Side-chain variation in a minibinder against a DUF4219 domain-containing protein

The surface covered by the binder was a largely helical face of the DUF4219 domain-containing protein from Austropuccinia psidii MF-1, where nonpolar side chains lay among polar and charged ones. The 66-residue minibinder rested two helices against it. All structures described here were computed models, and the binding outcomes were predictions drawn from them, not measurements.

The target sequence was: MTDKITDSKDLTHIPILDGTNFSQWNIRMKIHLRAKDLLDVCKKSLPGDATIPATNKWTKASYDAINIITTRISERVFLKVINSETTKKANLLWSKINEQYGSKRLINRGRVWIDWQRCFYNSNLQNYIDSCRKLLMELENVSIKVPNELLSHSLLGKLGGDSNLQQLVESLTLKDELIECPNIILTHLQDYVHLPKTKRSKSHQLAFCTSVNHE

The starting binder sequence was: SERLVRKRDELLELLREMDAKFLEAFKGDDDIYREAVRVVEEAERRYVRNFNKLIEAARERERRAQ

Predicted structure:
């Protein structure tokens, strides 16, 4: 009987999960658990019609997987993911770790910020306004907490290279009452697009922030 | 134009802090992380370049108003 499921030397190739390295931890932990025939118990629940022998085998595999997983997570991670349920069922522990540290959740939020950073002005102001509106909605939808002053000045800063817009952009950038209102800034840019060309050179004035965040 | 310089510097610092926070999402995948770093660094360089053009245009208008 060669039961080496918890051999600590066997586990040294798996980094300790600390919230900065989930992808590396996840890949190596999956490989290790699969080699021990323990990965299925982490991904699936016990079927409701399982026999008593099948239930016993599942329960033992579950405890073996939990033991391996918990030797390669930091104390801070342990305190976040271990509770009365996750100590008993490996699939609940695995799900909790993926919920708290999963790269898909973090990558989605990171991806939306990267998409904001990729947004650029290519001399079509209407297209730029439309892109900014879409991206601001995407930032809100993924619950990213970005200071509005950063969003306001980032979107204006991307316009600073267009000589036709520079007076408008300077005026909006210096209006302290708009610093928290990126959507109002976009409204001002939209108003500028709708002006006839002969009036655009005179349009330095900003509408003021007309609404508070209600709802 | 001095207010614009202050705003550029303050906002660049905030931008770098936010970029660092979001780059944490990719540290576990070296290829994705390197691509994300390239994207945010280019965006930071473009931000400074465009803001500097705004500052230079404001300084030119200030000289002409004298």
């Amino acid at each position: 009987m060669t039961d080496k499921i918890t051999d600590s030397k066997d586990l040294t190739h798996i980094p300790i999960l600390d919230g900065t390295n989930f992808s590396q931890w996840n890949i190596r932990m999956k490989i290790h658990l699969r080699a021990k025939d323990l990965l299925d118990v982490c991904k699936k629940s016990l079927p409701g019609d399982a026999t008593i022998p099948a239930t016993n085998k599942w329960t033992k595999a579950s405890y073996d997987a939990i033991n391996i997983i918990t030797t390669r997570i930091s104390e801070r991670v342990f305190l976040k993911v271990i509770n009365s349920e996750t100590t008993k069922k490996a699939n609940l522990l695995w799900s909790k770790i993926n919920e708290q540290y999963g790269s898909k959740r973090l990558i989605n939020r990171g991806r939306v910020w990267i998409d904001w950073q990729r947004c650029f002005y290519n001399s079509n102001l209407q297209n730029y306004i439309d892109s900014c509106r879409k991206l601001l909605m995407e930032l809100e939808n993924v619950s990213i907490k970005v200071p509005n002053e950063l969003l306001s000045h980032s979107l204006l800063g991307k316009l600073g290279g267009d000589s036709n817009l520079q007076q408008l952009v300077e005026s909006l950038t210096l209006k302290d009452e708009l610093i928290e209102c990126p959507n109002i800034i976009l409204t001002h840019l939209q108003d500028y697009v709708h002006l006839p060309k002969t009036k655009r050179s005179k349009s330095h004035q900003l509408a003021f922030c007309t609404s508070v965040n209600h709802e | 134009s001095e207010r614009l310089v202050r705003k550029r510097d303050e906002l660049l610092e905030l931008l770098r802090e936010m970029d660092a926070k979001f780059l944490e999402a990719f540290k576990g995948d070296d290829d994705i992380y390197r691509e994300a770093v390239r994207v945010v660094e280019e965006a930071e360089r473009r931000y400074v370049r465009n803001f500097n053009k705004l500052i230079e245009a404001a300084r030119e208008r200030e000289r002409r108003a004298q």

Each design was made from, and compared with, the best one so far, called the reference. Mutations always refer to the binder.

The first design carried V39→A, shortening a second-helix valine that touched target I114 and R118. The variant showed neither gain nor loss in predicted binding and was set aside. Alanine reached only R118, suggesting that the contact with I114 was dispensable here.

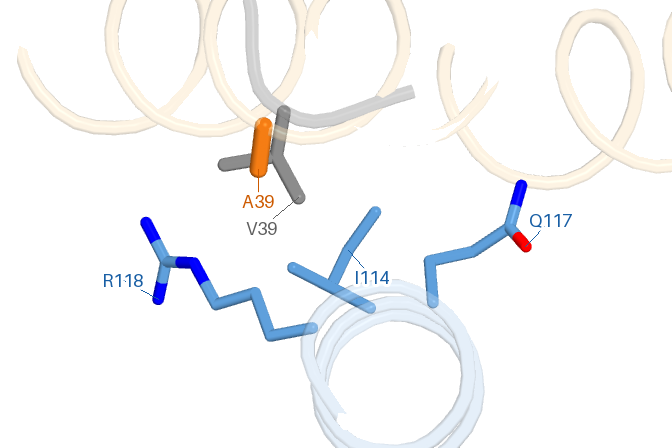
V39→A beside target I114, Q117 and R118, with the old side chain gray, the new one orange and target residues blue. In every panel, a dashed line is a polar contact in that particular model; only those that persist from model to model count as bonds in the text.

G28→D altered a loop glycine that had no steady contact with the target. Predicted affinity was maintained, and the reference stood. The aspartate likewise found no lasting partner.

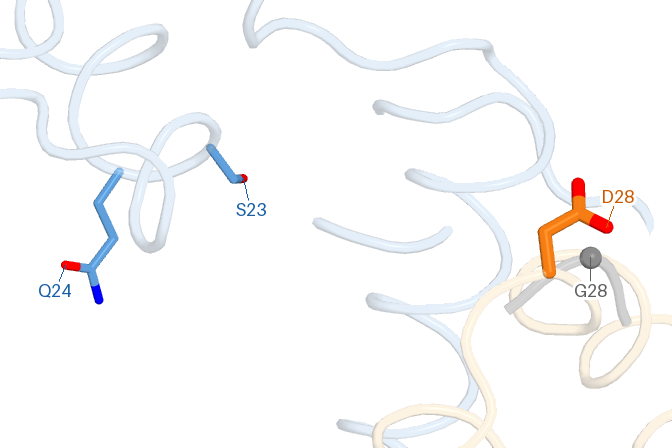
G28→D with target S23 and Q24.

A25→L + A57→T replaced a first-helix alanine lying against target L106 and a second-helix alanine that grazed target Q166. The pair made a stronger predicted binder, which became the reference. Leucine met target R109 and I144, while threonine settled against Q166. Both larger side chains may have filled space at the interface, but their contributions could not be separated.

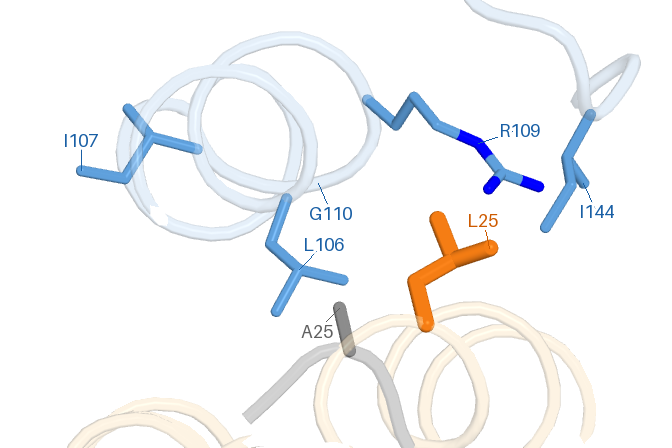
A25→L among target L106, R109 and I144.

L4→G + D19→A removed two first-helix side chains: a leucine touching target E170, T173 and L174, and an aspartate hydrogen-bonded to target W113 and Q117. The binder was now predicted to bind far less readily, and the pair was dropped. No reliable bound arrangement emerged. Lost contacts, or glycine's tendency to loosen helices, could have been responsible, though neither mutation could be blamed alone.

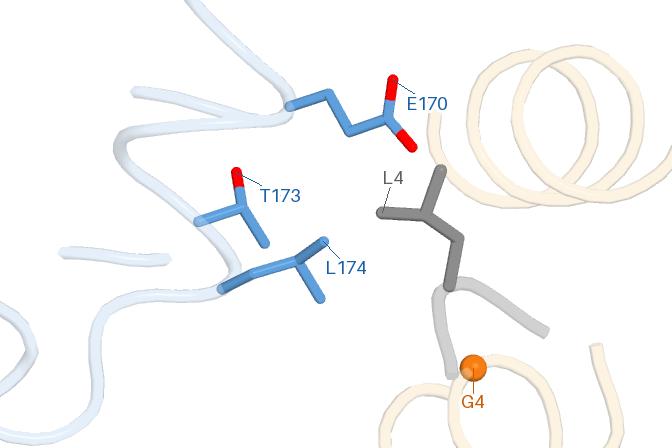
L4→G with target E170, T173 and L174.

V39→W put a bulky ring where valine met target I114 and R118. Predicted binding got worse, so valine stayed. Tryptophan touched the same residues, but the salt bridge from binder E35 to R118 disappeared. Since alanine had been tolerated, crowding seemed the likely cause.

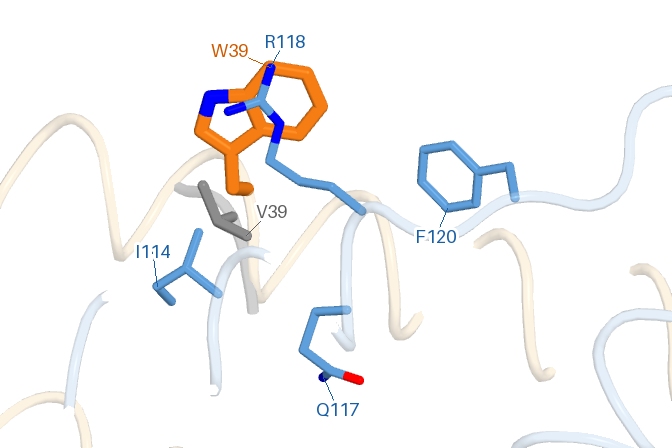
V39→W beside target I114, Q117, R118 and F120.

D19→N neutralized the aspartate that bonded to target W113 and Q117. The complex was expected to form less readily, and the mutation was discarded. Asparagine kept only the bond to W113, and binder N50 lost its hydrogen bond to the backbone of target K158. A carboxylate, which accepts hydrogen bonds on both oxygens, probably suited the paired donors better than an amide.

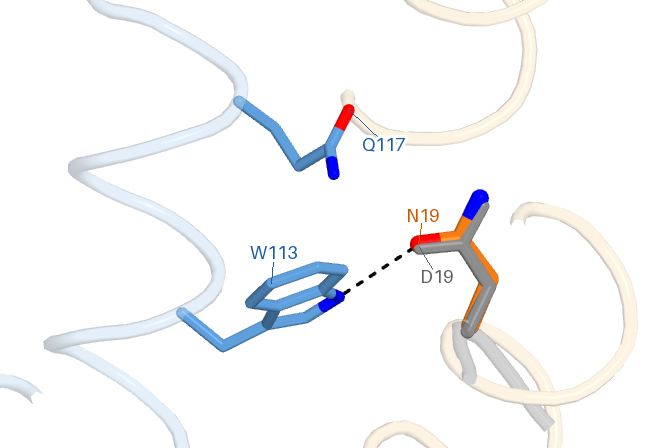
D19→N with target W113 and Q117.

A43→Y enlarged a second-helix alanine resting against target Q117. The variant was predicted to bind worse and was dropped. Tyrosine also reached target R118, but binder L15 lost contact with target W113, and binder N50 lost its bond to the target backbone. The ring may have wedged the two proteins apart.

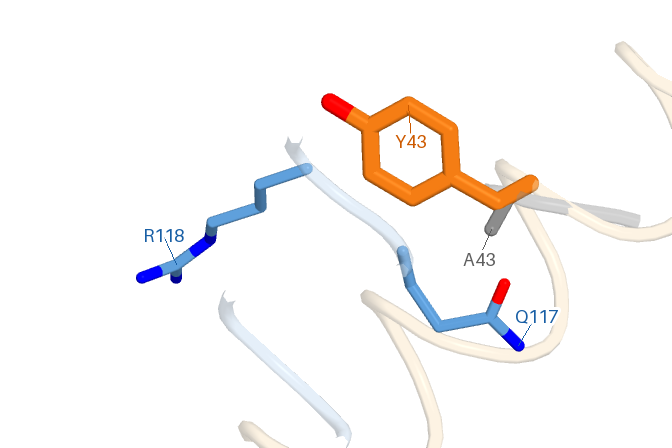
A43→Y beside target Q117 and R118.

L14→M exchanged a first-helix leucine that touched target L150. Computed affinity held steady, and leucine was retained. Methionine met target P147 as well as L150, while binder L25 lost target R109. Either nonpolar side chain apparently served.

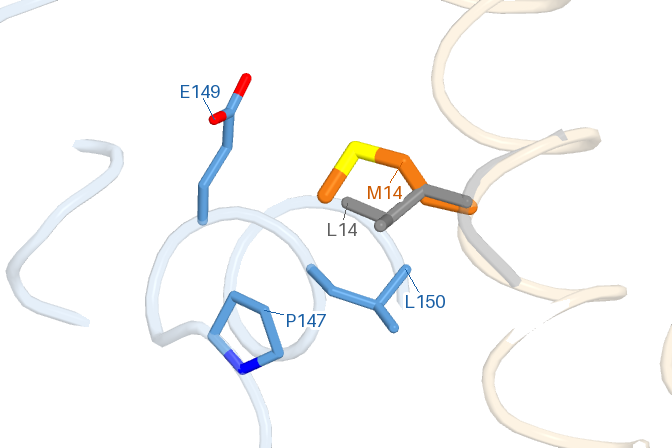
L14→M with target P147, E149 and L150.

I32→E placed an acid in the second helix, where isoleucine had made no steady target contact. It left the binder stronger in prediction and entered the reference. Glutamate formed a salt bridge with target R111, plausibly putting an idle position to use. Contacts also shifted farther away, with binder K7 pairing with target E149 and binder R3 releasing target L174.

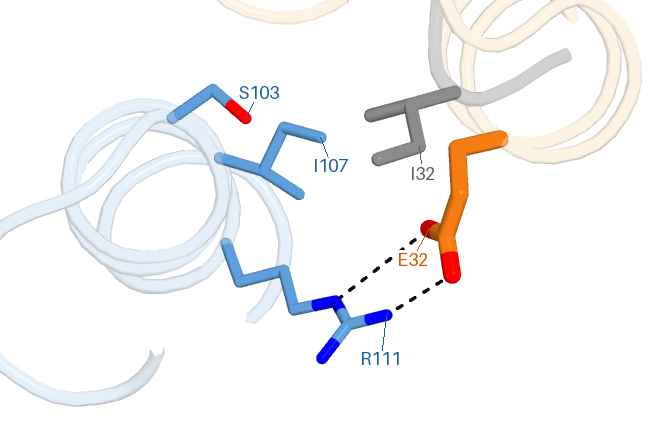
I32→E with target S103, I107 and R111.

L4→Y replaced a leucine that, in this reference, leaned on target L174. The binder was predicted to bind as before, and the mutation was not kept. Tyrosine touched the same residue, so its ring seemed to add nothing.

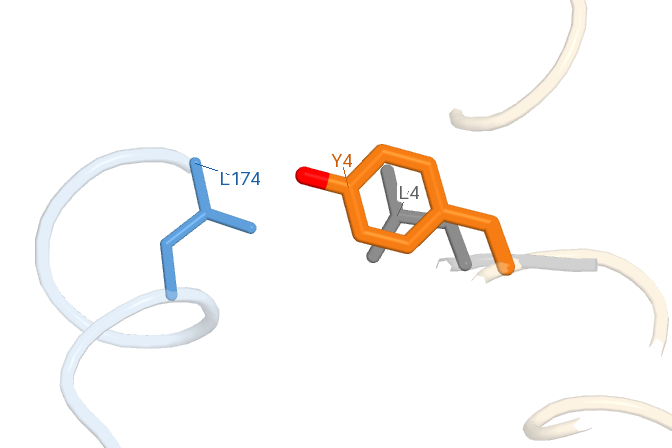
L4→Y beside target L174.

T57→D changed a threonine then lying against target E170. Predicted binding stayed where it was, as did the reference. Aspartate only brushed target Q166. Some second-helix contacts were lost, while binder R3 regained target L174 and binder K7 paired with target D176, perhaps in compensation.

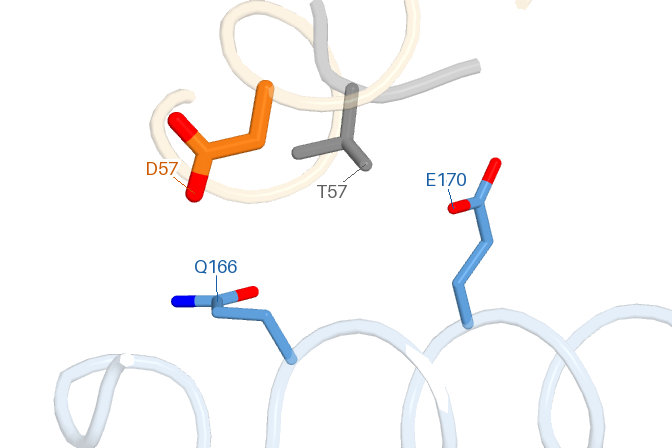
T57→D with target Q166 and E170.

E10→R reversed the charge of a first-helix glutamate that lacked a steady target partner. The complex was expected to form far more readily, and this design became the reference. Arginine lay against target E149 and formed a salt bridge with it, taking over from binder K7. A likely repulsion between acids had given way to a close, attractive contact.

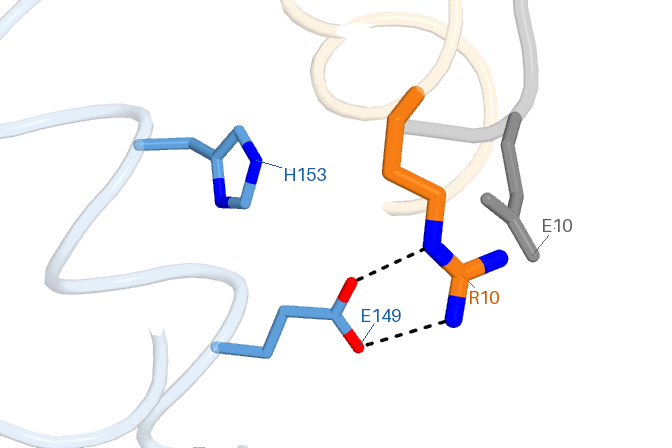
E10→R with target E149 and H153.

R10→K substituted another base for the arginine paired with target E149. The variant was predicted to bind far worse, and arginine stayed. Lysine preserved the salt bridge but no longer nestled against E149, and binder L14 also lost touch with that residue. Positive charge alone thus appeared insufficient, and arginine's longer reach and flat guanidinium group probably mattered.

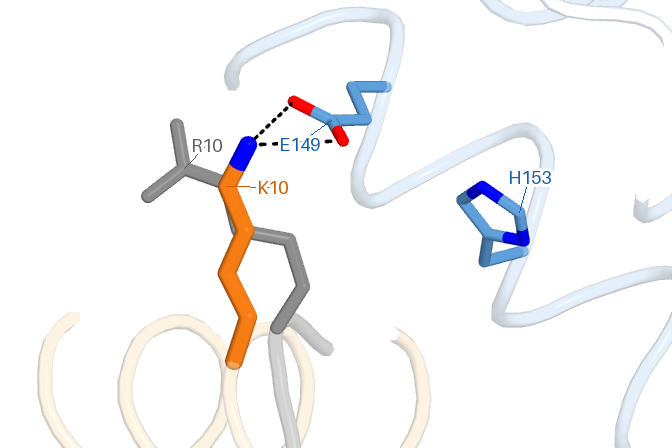
R10→K with target E149 and H153.

F26→L trimmed a first-helix phenylalanine covering target I107, G110, R111 and I114. Predicted affinity was unchanged, and the reference stood. Leucine kept these contacts except R111, against which binder E32 now rested. An aromatic ring seemed unnecessary on this patch.

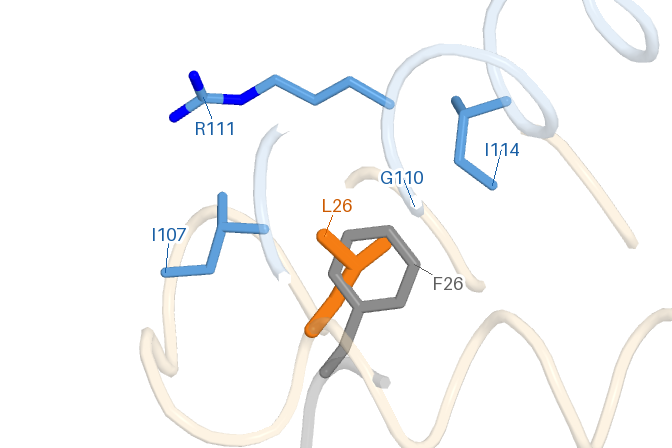
F26→L among target I107, G110, R111 and I114.

M18→A cut back a first-helix methionine set among target W113, V146, P147 and L150. It left an equally good predicted binder and was not carried forward. Alanine touched only W113, and the contacts did not explain why so much could be removed without cost.

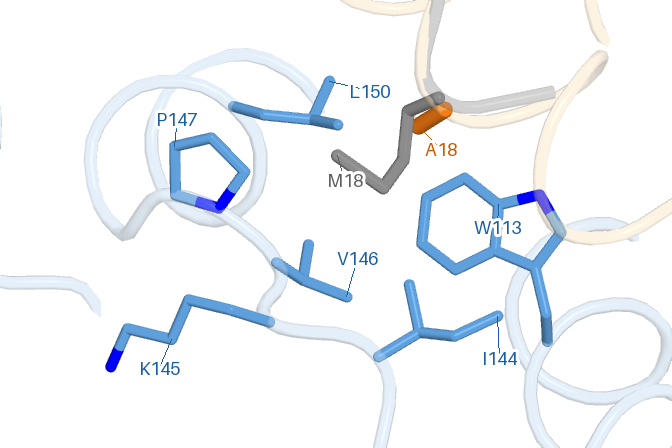
M18→A among target W113, V146, P147 and L150.

A43→Y was tried again in the updated reference, where alanine touched target Q117 and F120. The binder was now predicted to bind far less readily, and alanine remained. Tyrosine met target Q117 and K158 and hydrogen-bonded to target S154, but several first-helix contacts vanished, including the close fit of binder R10 against target E149. As before, local bulk seemed to disturb the wider interface.

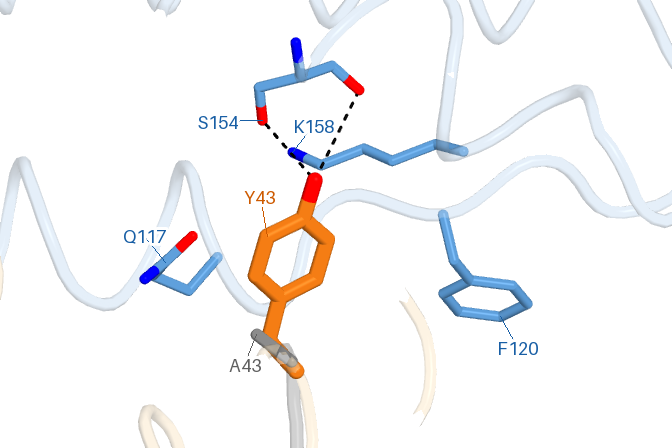
A43→Y among target Q117, F120, S154 and K158.

The best design overall carried E10→R + A25→L + I32→E + A57→T. It was predicted to bind far better than the starting binder, through a confidently modelled interface.

Its sequence was: SERLVRKRDRLLELLREMDAKFLELFKGDDDEYREAVRVVEEAERRYVRNFNKLIETARERERRAQ

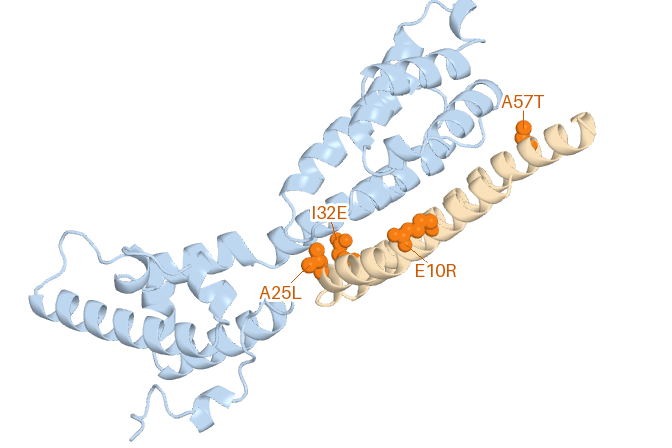
The whole final complex, with the target pale blue, the binder pale orange and side chains that differ from the start as orange spheres.

Taken together, the predictions favored a nonpolar core bordered by well-matched charges. Binder L14, L15, M18, F22 and F26 covered the target patch around I107, W113, V146 and L150, although positions 14, 18 and 26 each tolerated another nonpolar side chain, and positions 15 and 22 were not varied. The clearest preferences were for arginine at binder position 10 against target E149, glutamate at 32 against target R111, and aspartate at 19 against target W113 and Q117. Leucine at 25 and threonine at 57 were favored as a pair, though 57 also accepted aspartate. Binder positions 39 and 43, facing the target helix that carries Q117 and R118, were best kept small. The predictions argued against large rings at those two sites, lysine at 10, asparagine at 19, and stripping the side chains from positions 4 and 19 together.